The target is a DUF4313 domain-containing protein from Mammaliicoccus sciuri.

Target sequence: MLKVKFMNNEFELVKAKYNNGRLAILLAEEMDGMKMIAESISVNIPEARFFREMSGEDCENDCFVDHVDGFEYDEVIEWLLENDLIEPLKHFQAFGFAKSGFNNYIAVRFKEDKLKLMEDY

Starting antibody Fv, numbered sequentially along each chain: VH: QVQLVESGGGVVQPGRSLRLSCAASGFTLRSDVMHWVRQAPGKGLEWVAVMVMFFNVADYVDSVKGRFTISRDNSKNTLYLQMNRLRAEDTAVYYCARSVLDDPDPDDPNLVLSMKVWGQGTTVTVSS VL: DIQMTQSPSSLSASVGDRVTITCRASQGIYIFLGWYQQKPGKAPKRLIYAASNLDSGVPSRFSGSGSGTEFTLTISSVQPEDFVTYYCLQYLSERNTFGGGTKVEIK

Computed backbone of the complex, before any changes:
């Protein structure tokens, strides 16, 4: 179980897969004895490729970061870094940039040791 | 209107320091990728430094590492280049530049990021 | 670091000539290559992004091609305002690298 504090509220980070097999990262909270999804950190953009996917690399730990209502996009990215959840950036093109609707999205790579602490949803 | 305006250039002696400013308008520096690029008299363009705002990451060309520091002040929407221990070979016009996201294939949601918006440059002369 | 070898360093042409400028990368950079034009006393202007995409407002006589390690800028019919200097830039890495430049001179 991986417990985190997101914007002054306590959540559990859980992992899942979208229908296309891509990583999903979600914030869960307990309500009435049930684990409920409060927010999605990830977003699925099936048509978009990760940069490393274009070069033939494995991208199972990569996902695009979603926009979270009420928060600036860079605040969500900063939160991921502050909690040591994602790999430090060494090559910014190595992530990936994608357009979906009226928004732009950045791909990140989650750390393997942190993913192992997350329960499956 | 996206604009970048450099300032702070001048004539200085070797070993001295100078701070360049790049005032941004028409966008917020908070979520951008910004560069410094220089050009010595009669020479080509040389990339100097980058600040990747999303990740608070900076990098530098080897010839300036340990001497130059790129930084920002979000309240002033301004990028800085602190240049210490200046040498004659640092004499150049210094440009700040902003990368933009572009859509190279409209049928593909993937985007690319490269320098497009440039300031007018500010001249640094390091001489005895 | 990724080195960019730009050739030729200078060339002479007459108005209406076809001009070709080449950049080679020291490693594969996929399509992360831009072409820039610089007039004397001015900041560079981006012409081409992602190897082959013409920036808005750039005349259609300019074109870019290539991927991987070999890239070409072509001016199909050079005009009087085109006798200036051109640079390629790799931006695969955040540590960007310019080519050495090509000065296009009037014959």
């Amino acid at each position: 179980m991986l417990k985190v504090k997101f914007m002054n509220n306590e959540f559990e980070l859980v992992k899942a897969k979208y229908n296309n097999g891509r990583l999903a990262i979600l914030l869960a909270e307990e309500m009435d004895g049930m684990k409920m999804i409060a927010e999605s950190i990830s977003v699925n953009i099936p048509e978009a490729r990760f940069f490393r996917e274009m070069s033939g690399e494995d991208c199972e730990n990569d996902c695009f970061v979603d926009h979270v209502d009420g928060f600036e996009y860079d605040e969500v990215i900063e939160w991921l870094l502050e909690n040591d959840l994602i790999e430090p950036l060494k090559h910014f093109q190595a992530f990936g940039f994608a357009k979906s609707g009226f928004n732009n999205y950045i791909a990140v790579r989650f750390k393997e040791d942190k993913l192992k602490l997350m329960e499956d949803y | 209107q996206v604009q970048l305006v450099e300032s702070g250039g001048g004539v200085v002696q070797p070993g001295r320091s100078l701070r360049l400013s790049c005032a941004a308008s028409g966008f917020t520096l908070r979520s951008d990728v910004m560069h410094w690029v220089r050009q010595a008299p009669g020479k080509g363009l040389e990339w100097v430094a980058v600040m990747v705002m999303f990740f608070n990451v900076a990098d530098y060309v080897d010839s300036v590492k340990g001497r130059f520091t790129i930084s920002r002040d979000n309240s002033k929407n301004t990028l800085y280049l602190q240049m210490n221990r200046l040498r004659a070979e640092d004499t150049a016009v210094y440009y700040c530049a902003r990368s933009v996201l572009d859509d190279p294939d409209p049928d593909d949601p993937n985007l690319v990021l490269s320098m497009k918006v440039w300031g007018q440059g500010t001249t640094v002369t390091v001489s005895s | 670091d990724i080195q960019m070898t730009q050739s030729p360093s200078s060339l002479s042409a007459s108005v209406g000539d076809r001009v070709t400028i080449t950049c080679r990368a020291s490693q594969g950079i996929y399509i992360f290559l831009g072409w820039y034009q610089q007039k004397p006393g001015k900041a560079p202007k981006r012409l081409i992004y992602a190897a082959s995409n013409l920036d808005s407002g750039v005349p259609s006589r300019f074109s870019g091609s290539g991927s991987g390690t070999e890239f070409t800028l072509t001016i199909s019919s050079v005009q009087p305002e085109d006798f200036v200097t051109y640079y390629c830039l790799q931006y695969l890495s955040e540590r960007n690298t310019f080519g050495g430049g090509t000065k296009v001179e009037i014959k």

All structures and binding effects described here are computed, not measured.

Trial 1: What is the predicted binding consequence of VH P109M + VH L111Q + VL E94F?

Result: Greatly reduced binding. In the reference (the best design so far), VH P109 and L111 of CDR-H3 form backbone hydrogen bonds with target K99 and F97, while VL E94 of CDR-L3 hydrogen-bonds to target H91. The variant cannot be placed reliably on the target, so its contacts are unknown and no one substitution can be blamed.

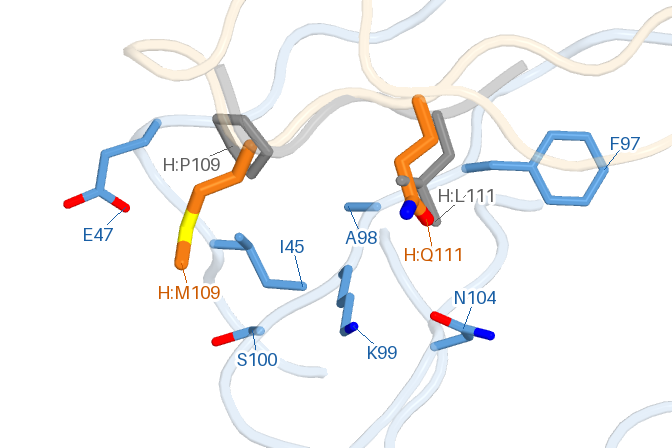
VH L111Q and P109M near target E47, F97, A98, K99 and N104, with old side chains gray, new ones orange and target residues blue. Only one of the repeated predictions is pictured each time, with dashes for its possible hydrogen bonds; the text counts only contacts that most of the models share.

Trial 2: How does VH N110W + VL Y30F + VL L92P compare with the reference in predicted affinity?

Result: It falls far short. VH N110 originally hydrogen-bonds to the backbone of target R49, and VL Y30 and L92 rest against target M54 and F51. No dependable complex emerges. Tryptophan's bulk or proline's backbone constraint could be responsible, but the effects cannot be separated.

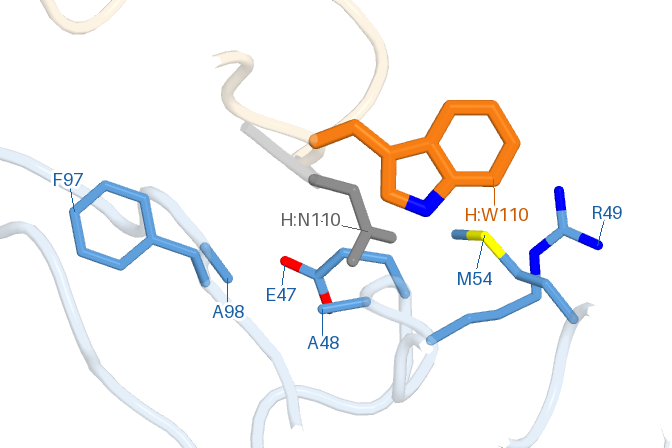
VH N110W near target A48, R49, M54 and F97.

Trial 3: Is VL L92F modelled as a tighter or a looser binder?

Result: Neither; it roughly matches the reference, which stays. The phenylalanine keeps leucine's contact with target F51 and also reaches target S55. An aromatic ring seems to fit beside this helix without a clear advantage.

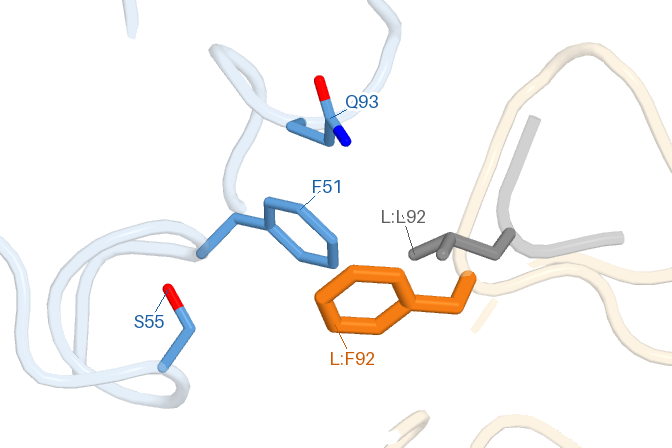
VL L92F near target F51, S55 and Q93.

Trial 4: What verdict do the predictions give VH R30K + VH D103G + VH P109F + VH L113V?

Result: Strongly unfavourable. In the reference, VH R30 forms salt bridges with target D74 and E75, VH D103 grazes target K99, and VH L113 lies against target F92 and F97. The variant has no trustworthy bound arrangement. Replacing VH P109 while adding a glycine may loosen CDR-H3, though that is only an inference.

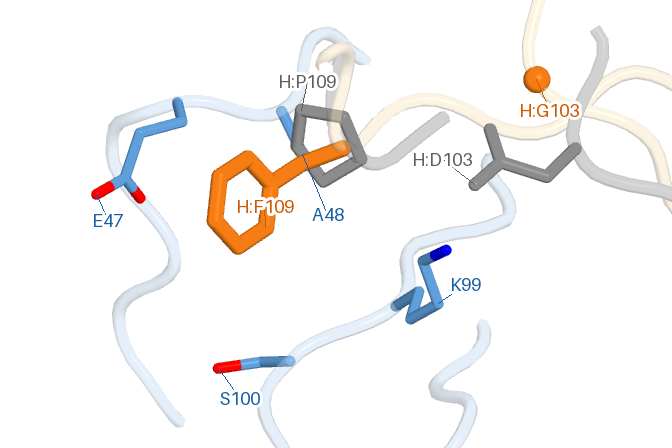
VH P109F and D103G near target E47, A48, K99 and S100.

Trial 5: Which direction does computed binding move with VH F54L + VL S93R + VL E94H?

Result: Upward, and this becomes the reference. VL R93 lies against target H91 and F92, where serine only brushed H91. VL H94 trades glutamate's hydrogen bond to target H91 for a backbone-to-backbone bond with that residue and another bond to the backbone of target F92. In CDR-H2, VH L54 keeps target D74 and exchanges Y73 and I106 for I77. A closer fit between CDR-L3 and the target loop plausibly helps, but the three substitutions share the credit.

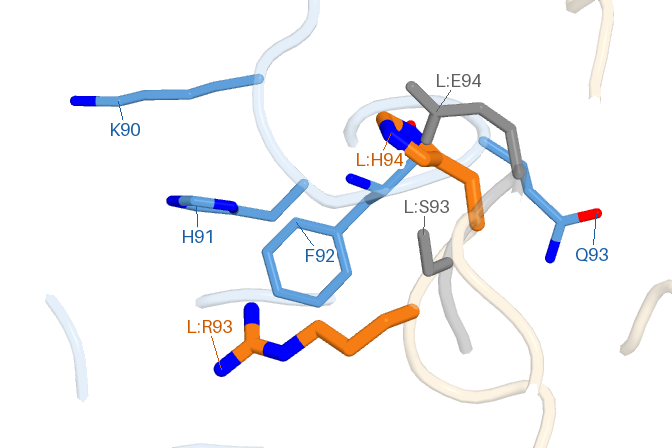
VL E94H and S93R near target K90, H91, F92 and Q93.

Trial 6: Is VH V33T bad news for predicted binding?

Result: No, binding rises, and the substitution is carried forward. The valine in CDR-H1 only skims target Q93, and the similarly sized but more polar threonine makes no lasting contact. Elsewhere, VH L54 gains target I106 and VL Y30 bonds to the backbone of target M54, while other contacts disappear. These shifts do not clearly explain the gain.

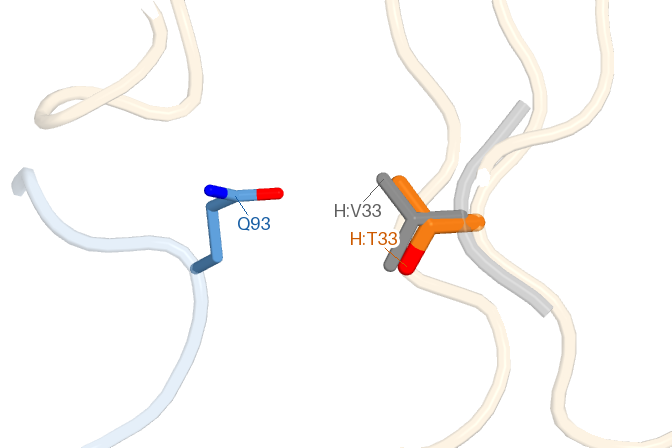
VH V33T near target Q93.

Trial 7: What is the expected effect on binding of VH V52R + VL Y30R + VL Y91H + VL R93L?

Result: Reduced binding. VL R30 still touches target M54 but lacks tyrosine's hydrogen bonds to the backbone of target M54 and S55. VL L93 loses target H91, while VL H91 preserves its backbone bond to target Q93. VH R52 puts a charge against hydrophobic target L89. The lost contacts and the poorly matched charge may each contribute.

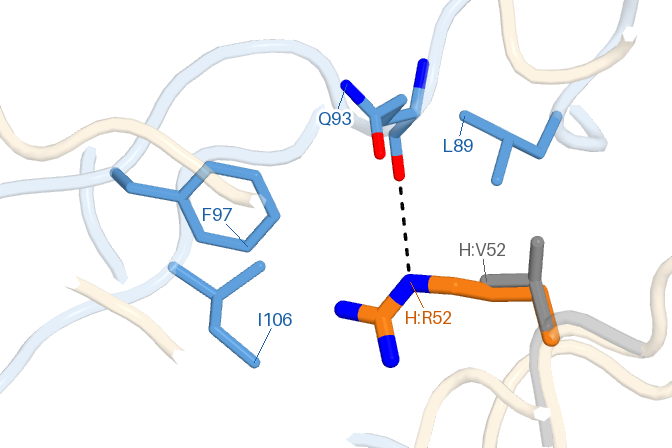
VH V52R near target L89, Q93, F97 and I106.

Trial 8: How does the modelled affinity of VH L113I compare with the reference?

Result: It falls short. Isoleucine still meets target Q93 and F97, but the hydrogen bond from this position's backbone to target Q93 disappears. Isoleucine branches closer to the backbone than leucine does, which may disturb the geometry that bond needs.

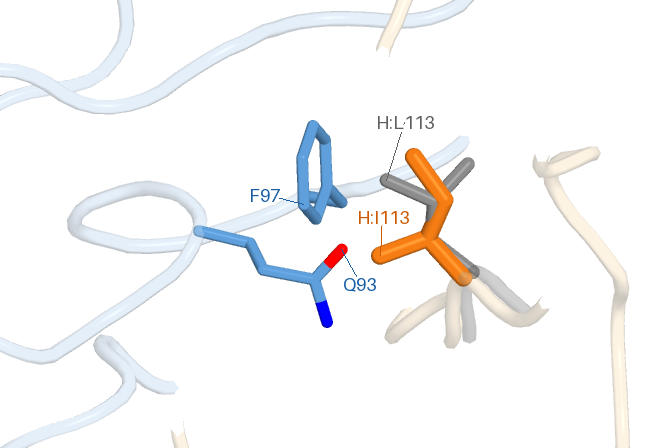
VH L113I near target Q93 and F97.

Trial 9: Is VH L101T predicted to bind more tightly or more loosely?

Result: More loosely. This CDR-H3 leucine sits against target F97 and N104, whereas threonine loses F97 and hardly reaches N104. A shorter, more polar side chain probably leaves the aromatic ring less well covered.

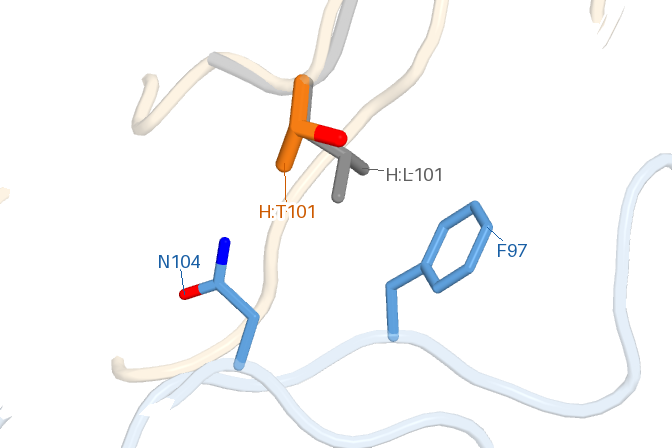
VH L101T near target F97 and N104.

Trial 10: What is the computed verdict on VH V52I + VH A58T + VH D103E + VL L92F?

Result: Favourable; binding goes up, and all four enter the reference. VL F92 touches both target F51 and target F92, where leucine by now reaches only the latter. VH I52 keeps the contact with target L89, VH E103 keeps the salt bridge to target K99, and position 58 still makes no steady contact. The added aromatic packing is attractive, but VL L92F alone was neutral in an earlier background, so it cannot simply be credited.

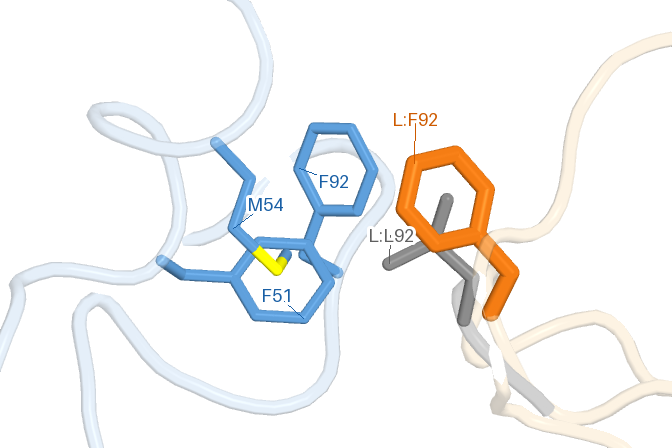
VL L92F near target F51, M54 and F92.

Trial 11: Which way does predicted binding move with VH I52V + VH E103D + VH N110Q + VL F92L?

Result: Downward. Three of these undo substitutions from the previous trial, and VL L92 again misses target F51. VH Q110 loses asparagine's contact with target A48 and R49, including the bond to the R49 backbone, and only brushes target F51, M54 and F97. The longer amide may overshoot its partner, but the reversions could also account for the decline.

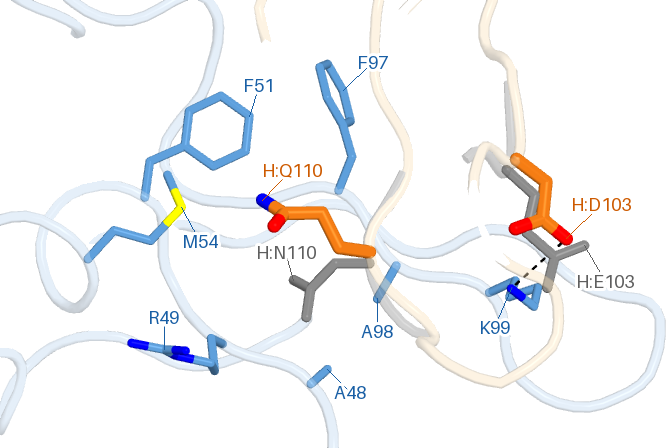
VH N110Q and E103D near target A48, R49, F97 and K99.

Trial 12: Does VH L111Q spell trouble for modelled binding?

Result: Yes, binding suffers badly. Leucine nestles against target F97, A98, K99 and N104 and pairs its backbone with F97. Glutamine retains only faint contact with the first three and loses the hydrogen bond. Its neighbours VH P109 and N110 also lose their bonds to target K99 and R49, suggesting that leucine anchors this whole stretch of CDR-H3.

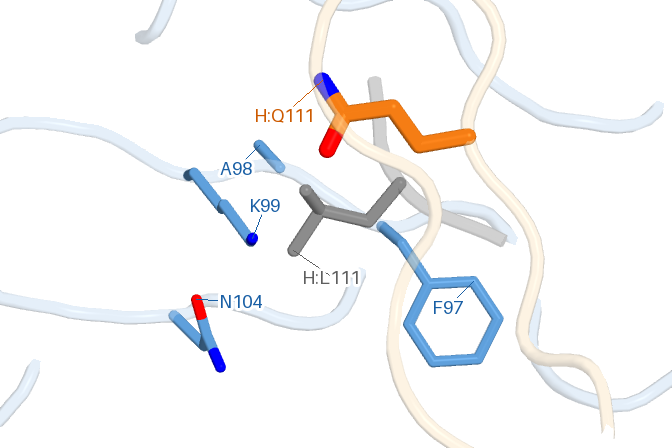
VH L111Q near target F97, A98, K99 and N104.

Trial 13: What are the predicted consequences for binding of VH L54P + VH L113G + VL H94F?

Result: Greatly reduced binding. The substitutions remove the leucine that meets target D74, I77 and I106, the leucine beside target Q93 and F97, and the histidine that bonds to the backbone of target K90 and F92. Three contact areas change at once, and the modelled complex is too uncertain to show which matters most.

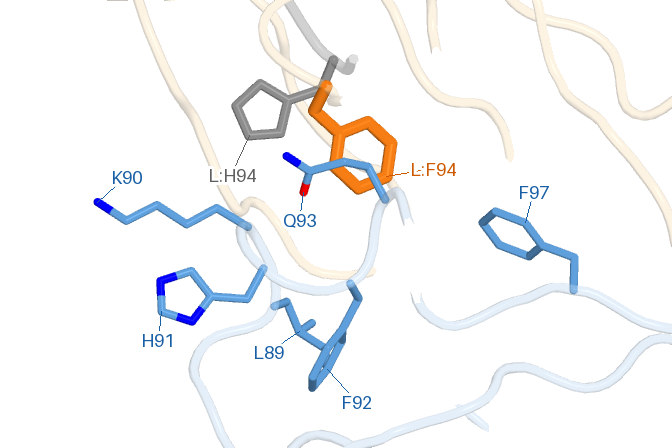
VL H94F near target K90, H91, F92 and Q93.

Trial 14: How does VH L111N compare with the reference in computed affinity?

Result: It falls far short. Of leucine's contacts, asparagine keeps only a glancing touch on target F97, and the backbone bond is gone. VH P109 also loses target E47 and A48. As with glutamine, a polar amide appears unable to hold the loop against this strand.

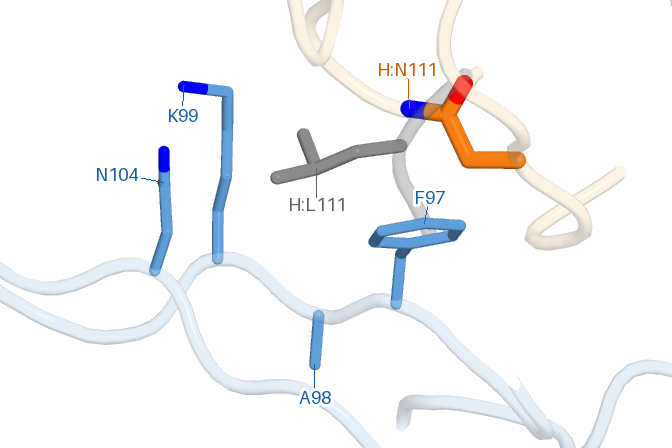
VH L111N near target F97, A98, K99 and N104.

Trial 15: Is VH L111I expected to be a tighter or a looser binder?

Result: Much looser. Isoleucine keeps contact with target F97, A98 and K99, yet loses target N104 and the backbone bond to F97. Hydrophobicity alone is evidently not enough. All three replacements here lose that bond, which suggests that leucine's particular shape holds the backbone in register.

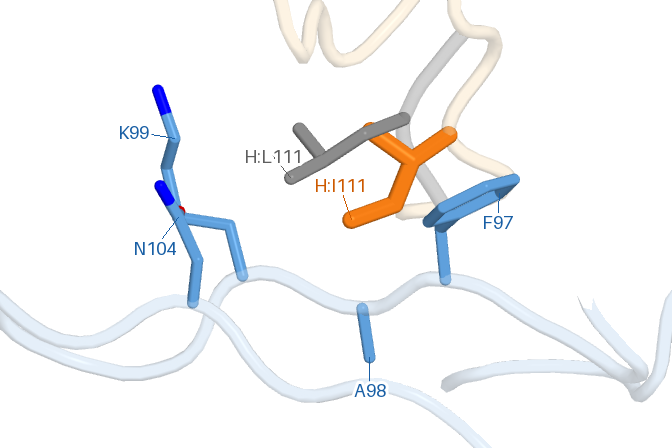
VH L111I near target F97, A98, K99 and N104.

The best design overall comes from trial 10 and is predicted to bind far better than the start, with a confidently modelled interface. It carries VH V33T + V52I + F54L + A58T + D103E and VL L92F + S93R + E94H.

Final sequence: VH: QVQLVESGGGVVQPGRSLRLSCAASGFTLRSDTMHWVRQAPGKGLEWVAVMIMLFNVTDYVDSVKGRFTISRDNSKNTLYLQMNRLRAEDTAVYYCARSVLDEPDPDDPNLVLSMKVWGQGTTVTVSS VL: DIQMTQSPSSLSASVGDRVTITCRASQGIYIFLGWYQQKPGKAPKRLIYAASNLDSGVPSRFSGSGSGTEFTLTISSVQPEDFVTYYCLQYFRHRNTFGGGTKVEIK

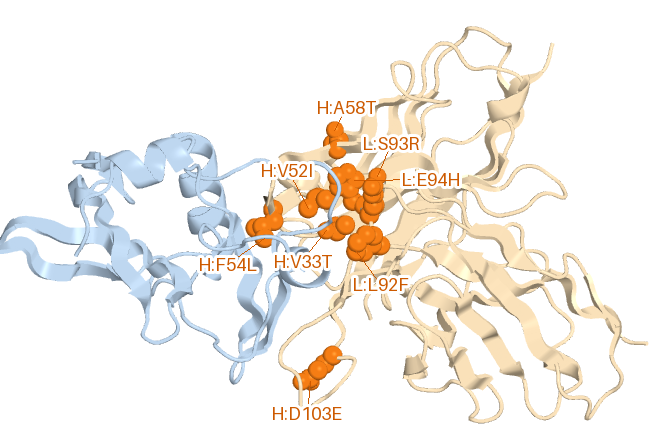
The final complex, with the target pale blue, the binder pale orange and side chains that differ from the start as orange spheres.

Above all, the predictions favour a CDR-H3 that pairs its backbone with the target strand at F97 and K99 and surrounds target F97 with leucines at VH 101, 111 and 113. Single substitutions support each leucine, most strongly VH L111. The best design also keeps VH P109 and N110 against the target loop from E47 to R49, and has threonine at VH 33, a predicted gain without a clear structural reason.

Around that core, the evidence comes mainly from combined substitutions and modelled contacts. It favours hydrophobic residues at VH 52, 54 and 55 against target I77, L89 and I106, and aromatics at VL 30, 32 and 92 against target F51 and M54. VL R93 and H94 suit the target loop from K90 to F92. Charges pair up, with VH R30 at target D74, VH E103 at target K99 and VH D108 at target R49.

The predictions argue against polar replacements at VH 101 and 111, and against even isoleucine at VH 111 and 113. Every variant that replaced VH P109 or N110, or introduced proline or glycine, was also predicted to bind less well, though always alongside other substitutions.